Substitutions in a minibinder designed against TcrX

The starting design was a helical minibinder of 69 residues, modelled against the putative transcriptional regulatory protein TcrX from Planctomycetes bacterium Pla133. All structures and changes in binding described here came from computation, not experiment.

Target sequence: MLCSSGKEAPSASLEEIAMNAESDGGLGLIFVVDDEPMICELAVMALGRKGYQVEVASSVPEALERFKLLSSRLAAVIVDKNLPGSNGIDLIDTFRLTVPDLPALLISGELMTGDGSFTGPTAVVGKPFRLEELSATLAEVIARRGR

Starting design: PGQEDIFRRIRNAKNAKDFAAIMMDPAVAKLFPTEKDQQELKNALEKRFRELGMKPQDVDQLMEYVFNQ

Here is the predicted structure of the unmutated complex.
Amino acid sequence: MLCSSGKEAPSASLEEIAMNAESDGGLGLIFVVDDEPMICELAVMALGRKGYQVEVASSVPEALERFKLLSSRLAAVIVDKNLPGSNGIDLIDTFRLTVPDLPALLISGELMTGDGSFTGPTAVVGKPFRLEELSATLAEVIARRGR
Amino acid sequence: PGQEDIFRRIRNAKNAKDFAAIMMDPAVAKLFPTEKDQQELKNALEKRFRELGMKPQDVDQLMEYVFNQ
Repeated sequence: MLCSSGKEAPSASLEEIAMNAESDGGLGLIFVVDDEPMICELAVMALGRKGYQVEVASSVPEALERFKLLSSRLAAVIVDKNLPGSNGIDLIDTFRLTVPDLPALLISGELMTGDGSFTGPTAVVGKPFRLEELSATLAEVIARRGR
Repeated sequence: PGQEDIFRRIRNAKNAKDFAAIMMDPAVAKLFPTEKDQQELKNALEKRFRELGMKPQDVDQLMEYVFNQ
């Protein structure tokens, strides 16, 4: 649908996003995978304030199960690099078997998470992170999808 | 209303959602303006995290959100 009303200038893109949020369920659905409940709750609150819907999983088995239900609706995933018994990078690779261009944000307590082996739009945020850093980086990686 | 109210809410918090709600209140930064205040707040959070079996290291992330925006 092309919203081309001449009297509403496109300079109010935030208003367009808000209107789409009400009709389409927000800025999009973000799936957060982290076994640290505090990180999940902070992500839910921070991204919710920005207009995203957020689903969470606290383990790799839960994440794989819930991803089956969410995958066609996801705007992006946020995955902790260190998950019990697994590597968050491997989880992202697994998700991308179903959604190859899925935007992904990796949260790491270690610097030097490289970008050289990723097959889709990927960004890295270090711990501890600022809320504005998380949300800005997420928006940037989402914007890289399909372009 | 003040620091003791925040400490009381921390002692009664039962999960990450409770802690997030406490610490995302904008009044907290104003109530704990000094390094000493912030250390006392951090210590109280770490103690409660240990009581609940939560990782005390996650307190660093909460402190970052409140004081280093």

The binder lay with its second and fifth helices against the target. Helix 2 touched target Pro37, Met38, Glu41, Leu42, Met45 and Leu131, while helix 5 reached from target Glu36 across Met38, Ile39 and Leu42 to the stretch from Pro128 to Leu131. Each design below carried substitutions in the binder and was compared with the reference, meaning the best design up to that point.

1. Changing phenylalanine 49 to glycine and tyrosine 65 to tryptophan left predicted binding about the same. Binder Phe49 had only grazed target Met38, and glycine made no lasting contact. Trp65 kept the tyrosine's packing on target Leu42, Phe129 and Leu131, added Ala43, Arg130 and Leu134, and hydrogen-bonded to the Phe129 backbone. The wider contact brought no net gain, though the two substitutions may have offset each other. The starting design remained the reference.

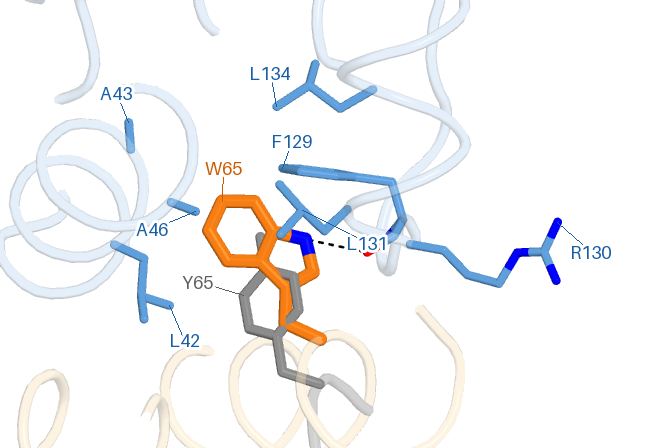
Tyrosine 65 to tryptophan near target Leu42, Phe129 and Leu131, with the old side chain in gray, the new one in orange and target residues in blue. These views use one predicted model apiece and draw its polar contacts as dashes; the text goes by what most predictions agree on, which may be fewer bonds.

2. Alanine 16 to serine with tyrosine 65 to phenylalanine was predicted to improve binding greatly. Ser16 touched target Pro37 and Met38, as alanine had. Phe65 retained target Leu42, Phe129 and Leu131 and added Ala46 and Arg130. Removing the hydroxyl may have suited this largely nonpolar patch, but neither substitution was tested alone. Both were carried forward.

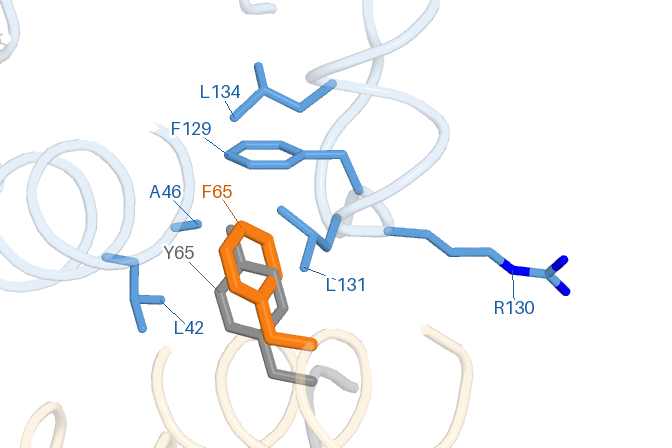
Tyrosine 65 to phenylalanine among target Leu42, Ala46, Phe129 and Leu131.

3. With alanine 20 changed to valine, predicted binding was stronger. Alanine had touched only target Glu41, whereas valine also reached Leu42 and Met45, plausibly adding hydrophobic packing in this pose. Elsewhere, binder Gln69 gained a backbone hydrogen bond with target Glu132, and binder Met24 lost contact with target Ala46. This design became the reference.

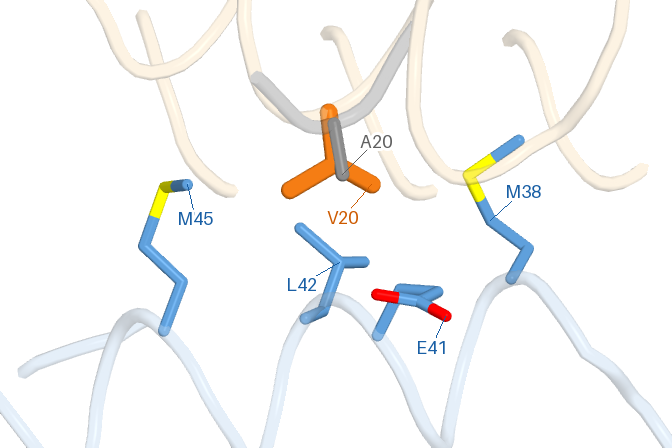
Alanine 20 to valine beside target Glu41, Leu42 and Met45.

4. Glutamate 64 to proline was predicted to impair binding severely. The glutamate had rested on target Pro128, Phe129 and Arg130, but proline only brushed Pro128. Binder Gln61 also lost its hydrogen bond to the target Phe129 backbone. Proline lacks an amide hydrogen and may have distorted helix 5. It was not kept.

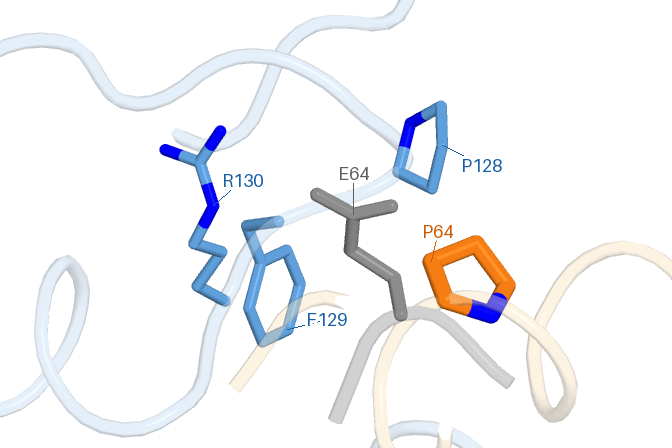
Glutamate 64 to proline near target Pro128, Phe129 and Arg130.

5. Lysine 17 to arginine together with valine 20 to threonine gave much weaker predicted binding. Arg17 formed a salt bridge with target Glu41, which lysine had merely packed against. Thr20 kept target Glu41 and Met45 but lost Leu42. A hydroxyl beside nonpolar side chains may have been costly, although the two effects could not be separated. The reference was unchanged.

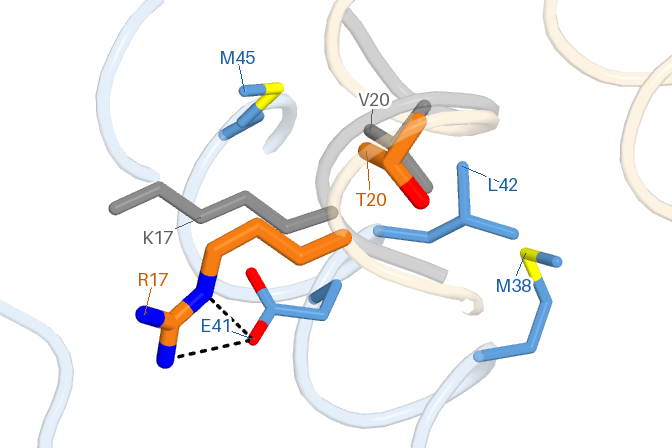
Valine 20 to threonine and lysine 17 to arginine, with target Glu41, Leu42 and Met45.

6. Methionine 24 to glutamate and aspartate 58 to tyrosine were together predicted to improve binding. Binder Asp58 had placed a negative charge close to target Glu36. Tyr58 hydrogen-bonded to that residue instead and extended the packing from target Met38 to Ile39 and Leu42, a likely source of the gain. Glu24 kept target Met45 but gave up the methionine's contacts with Leu42 and Arg49. The pose also shifted, so that binder Lys17 formed a salt bridge with target Glu41 and binder Glu64 hydrogen-bonded to the target Leu131 backbone. Both substitutions entered the reference.

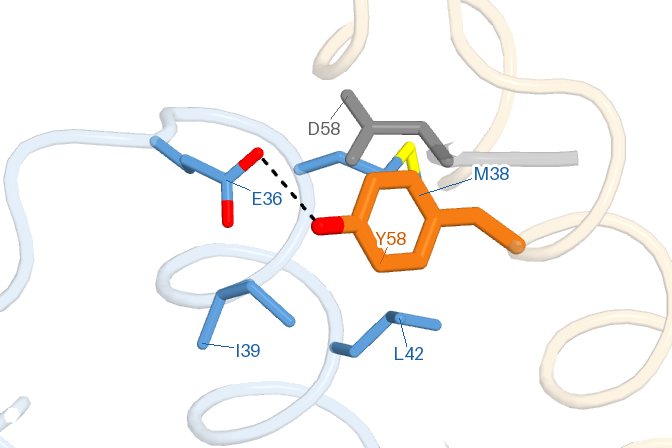
Aspartate 58 to tyrosine beside target Glu36, Met38, Ile39 and Leu42.

7. When glutamate 24 was changed to glutamine and glutamate 64 to lysine, predicted binding fell sharply. Gln24 stayed on target Met45 and added a backbone hydrogen bond to Arg49. Binder Glu64 had formed a salt bridge with target Arg130 and hydrogen bonds to the backbone of Leu131 and Glu132. Lys64 lost these and bonded to the target Pro128 backbone instead. Reversing the charge beside an arginine was probably the larger cost. Neither substitution was retained.

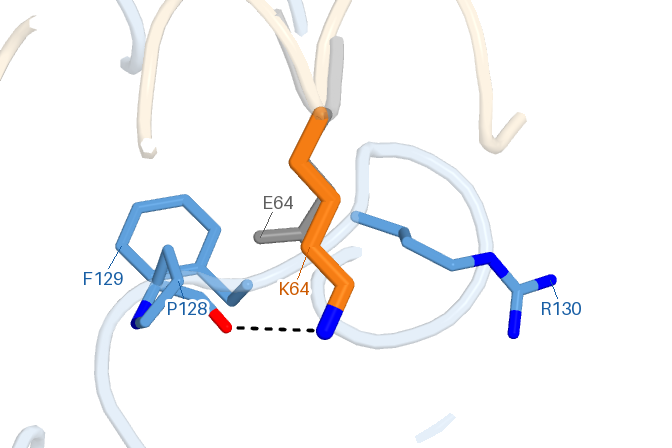
Glutamate 64 to lysine near target Pro128, Phe129 and Arg130, with the old binder laid onto the new pose.

8. Glutamine 61 to methionine with glutamine 69 to aspartate was predicted to impair binding. Met61 still packed on target Leu42 and Leu131, and touched Phe129, but could not replace the glutamine's hydrogen bond to the Phe129 backbone. Asp69 lost the glutamine's contact with target Arg49. Either loss could have contributed, and the reference stood.

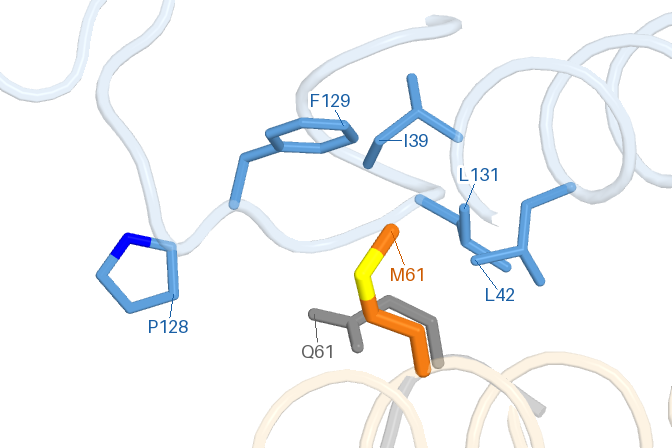
Glutamine 61 to methionine among target Leu42, Phe129 and Leu131.

9. Serine 16 to leucine made predicted binding far weaker. Both side chains touched target Pro37, Met38 and Glu41, but with leucine the salt bridge from binder Lys17 to target Glu41 disappeared, as did the contacts of binder Glu24 with target Met45 and binder Leu62 with target Leu42. The bulkier residue may have wedged helix 2 away from the surface. Serine was kept.

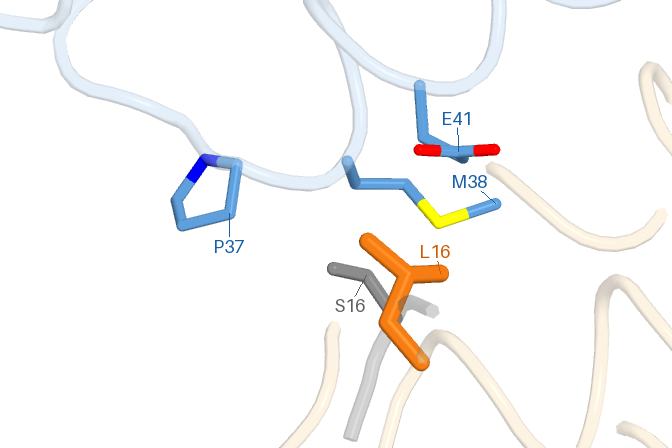
Serine 16 to leucine against target Pro37, Met38 and Glu41.

10. Lysine in place of leucine 62 and leucine in place of phenylalanine 65 were predicted to impair binding strongly. Binder Leu62 had packed on target Met38, Leu42 and Met45, and binder Phe65 on target Met45, Ala46, Arg49 and Leu131. The new design could not be placed reliably, so its contacts were unknown. Burying a charge in this hydrophobic patch would be expected to be unfavorable. The pair was discarded.

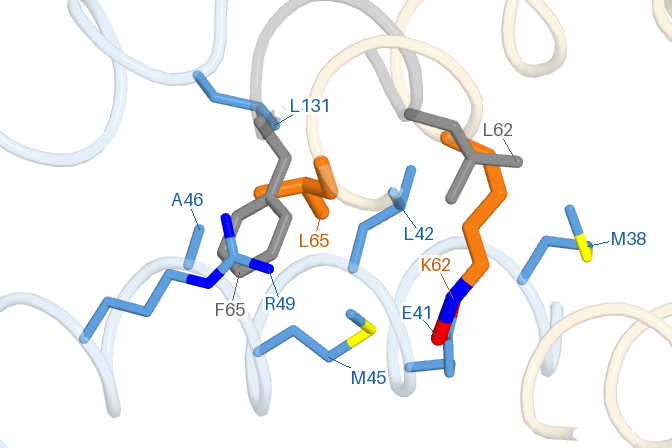
Phenylalanine 65 to leucine and leucine 62 to lysine, with target Met38, Leu42, Met45 and Leu131.

11. For glutamine 61 to valine, predicted binding was weaker. Like methionine in design 8, valine packed on target Leu42, Phe129 and Leu131 without hydrogen-bonding to the Phe129 backbone. The shared result suggested that nonpolar contact could not make up for that bond. The reference kept its glutamine.

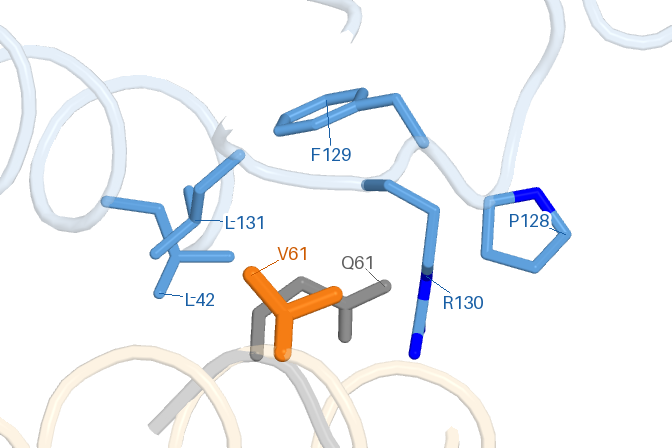
Glutamine 61 to valine near target Leu42, Phe129 and Leu131.

12. Phenylalanine 49 to tryptophan was predicted to impair binding substantially. Both rings packed on target Met38 from helix 4 of the binder, so the contacts did not explain the result. Since glycine had been tolerated as part of design 1, excess bulk was one possibility. Tryptophan was not carried forward.

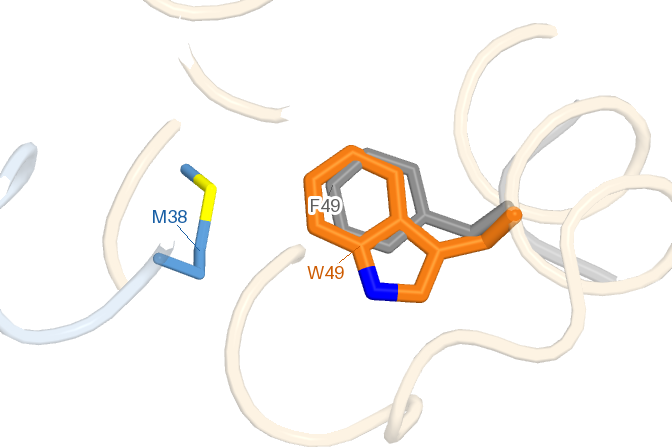
Phenylalanine 49 to tryptophan beside target Met38.

13. Glutamate 24 to serine combined with glutamine 69 to lysine had little effect on predicted binding. Ser24 made only slight contact with target Met45, on which glutamate had packed. At the binder's C terminus, packing on target Arg49 gave way to a backbone hydrogen bond with Arg130. Both positions appeared tolerant, unless their effects cancelled. The reference stayed the same.

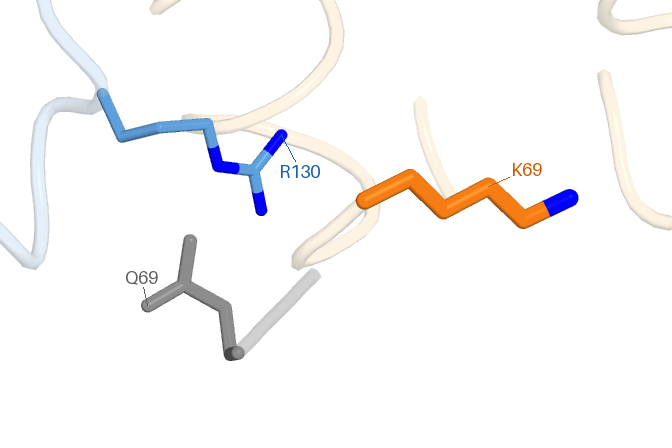
Glutamine 69 to lysine near target Arg130, with the old binder laid onto the new pose.

14. Valine 20 to alanine with asparagine 68 to aspartate produced stronger predicted binding. Val20 had lost target Leu42 when the pose shifted in design 6, and alanine now touched the same residues as valine, target Glu41 and Met45. The extra bulk that had helped in design 3 may no longer have been useful. Asn68 had only skimmed target Arg130, and Asp68 made no persistent contact, so the contacts left the gain unexplained. Both substitutions were adopted.

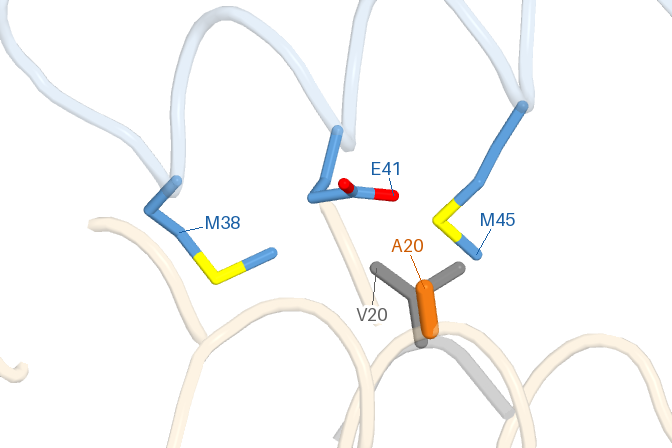
Valine 20 to alanine beside target Met38, Glu41 and Met45.

15. Phenylalanine 65 to leucine, on its own, was predicted to impair binding. Leucine preserved the packing on target Met45, Ala46, Arg49 and Leu131 and the backbone hydrogen bond to Arg49, but binder Leu62 lost contact with target Met45. The smaller side chain probably filled the site less well. The loss was milder than in design 10, suggesting that Lys62 had added to it there. Phenylalanine was retained.

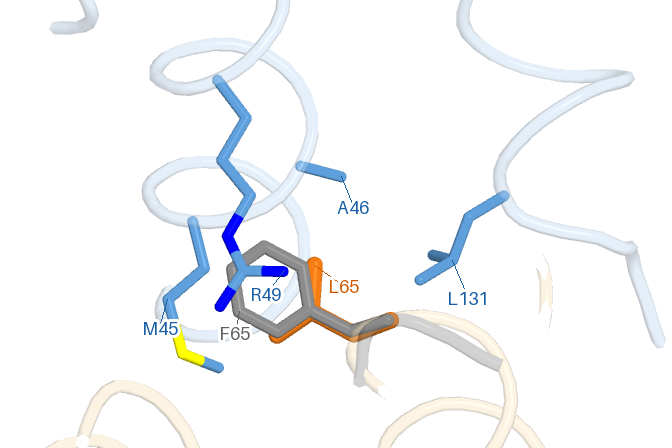
Phenylalanine 65 to leucine among target Met45, Ala46, Arg49 and Leu131.

16. With tyrosine 58 changed to valine and phenylalanine 65 to histidine, predicted binding was much weaker. No dependable pose was obtained. Valine could not have reproduced the tyrosine's hydrogen bond to target Glu36, and histidine was presumably too polar for the patch around target Met45, Ala46 and Leu131. Their separate contributions were unknown, and neither was kept.

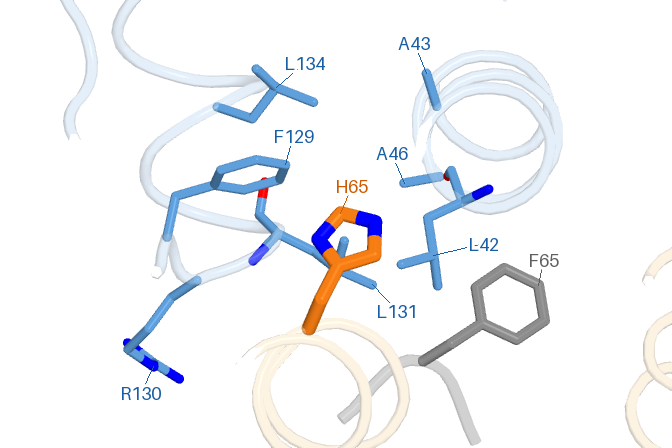
Phenylalanine 65 to histidine near target Leu42, Ala46, Phe129 and Leu131, with the variant laid onto the earlier design's pose.

17. Lysine 55 to tyrosine and phenylalanine 65 to glutamate were jointly predicted to impair binding markedly. The pose was again uncertain. Binder Lys55 had formed a salt bridge with target Glu36, which a neutral tyrosine could not make. Glu65 would have put a charge on mostly hydrophobic surface, despite the nearby target Arg49. The reference was left as it was.

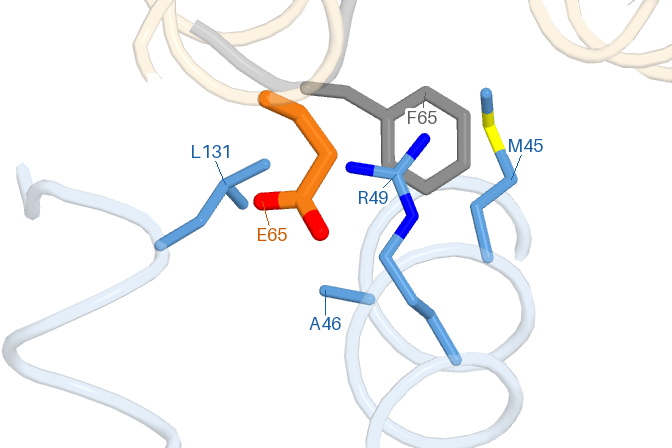
Phenylalanine 65 to glutamate near target Met45, Ala46, Arg49 and Leu131, with the variant laid onto the earlier design's pose.

Design 14 was the best overall, with a confidently modelled interface and far stronger predicted binding than the starting design. It differed from the start by Ser16, Glu24, Tyr58, Phe65 and Asp68, position 20 having returned to alanine.

Final design: PGQEDIFRRIRNAKNSKDFAAIMEDPAVAKLFPTEKDQQELKNALEKRFRELGMKPQYVDQLMEFVFDQ

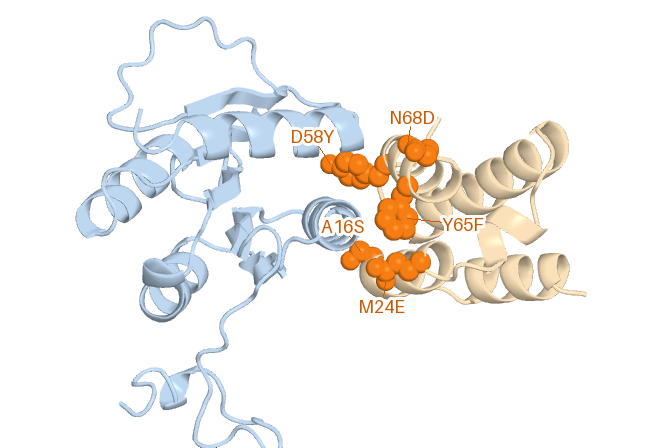
The whole final complex, with the target in pale blue, the binder in pale orange and the side chains that differ from the start as orange spheres.

The predictions favored a binder that covered the target's hydrophobic patch of Met38, Ile39, Leu42, Met45, Ala46 and Leu131 with Tyr58, Leu62 and Phe65 from helix 5. Around that core they favored matched polar groups: binder Tyr58 and Lys55 at target Glu36, binder Lys17 at target Glu41, binder Gln61 at the target Phe129 backbone, and binder Glu64 at target Arg130. Of these, Gln61 had the most direct support, while Lys17, Lys55 and Tyr58 were only ever changed alongside other residues. Helix 2 fared best with a small side chain at position 16 and with alanine or valine at 20, depending on the pose, whereas positions 24 and 69 seemed more permissive. The predictions disfavored added bulk at binder positions 16 and 49, nonpolar replacements at 61, proline at 64 and leucine at 65. They also went against designs that included lysine at 62 or 64, threonine at 20, or histidine or glutamate at 65.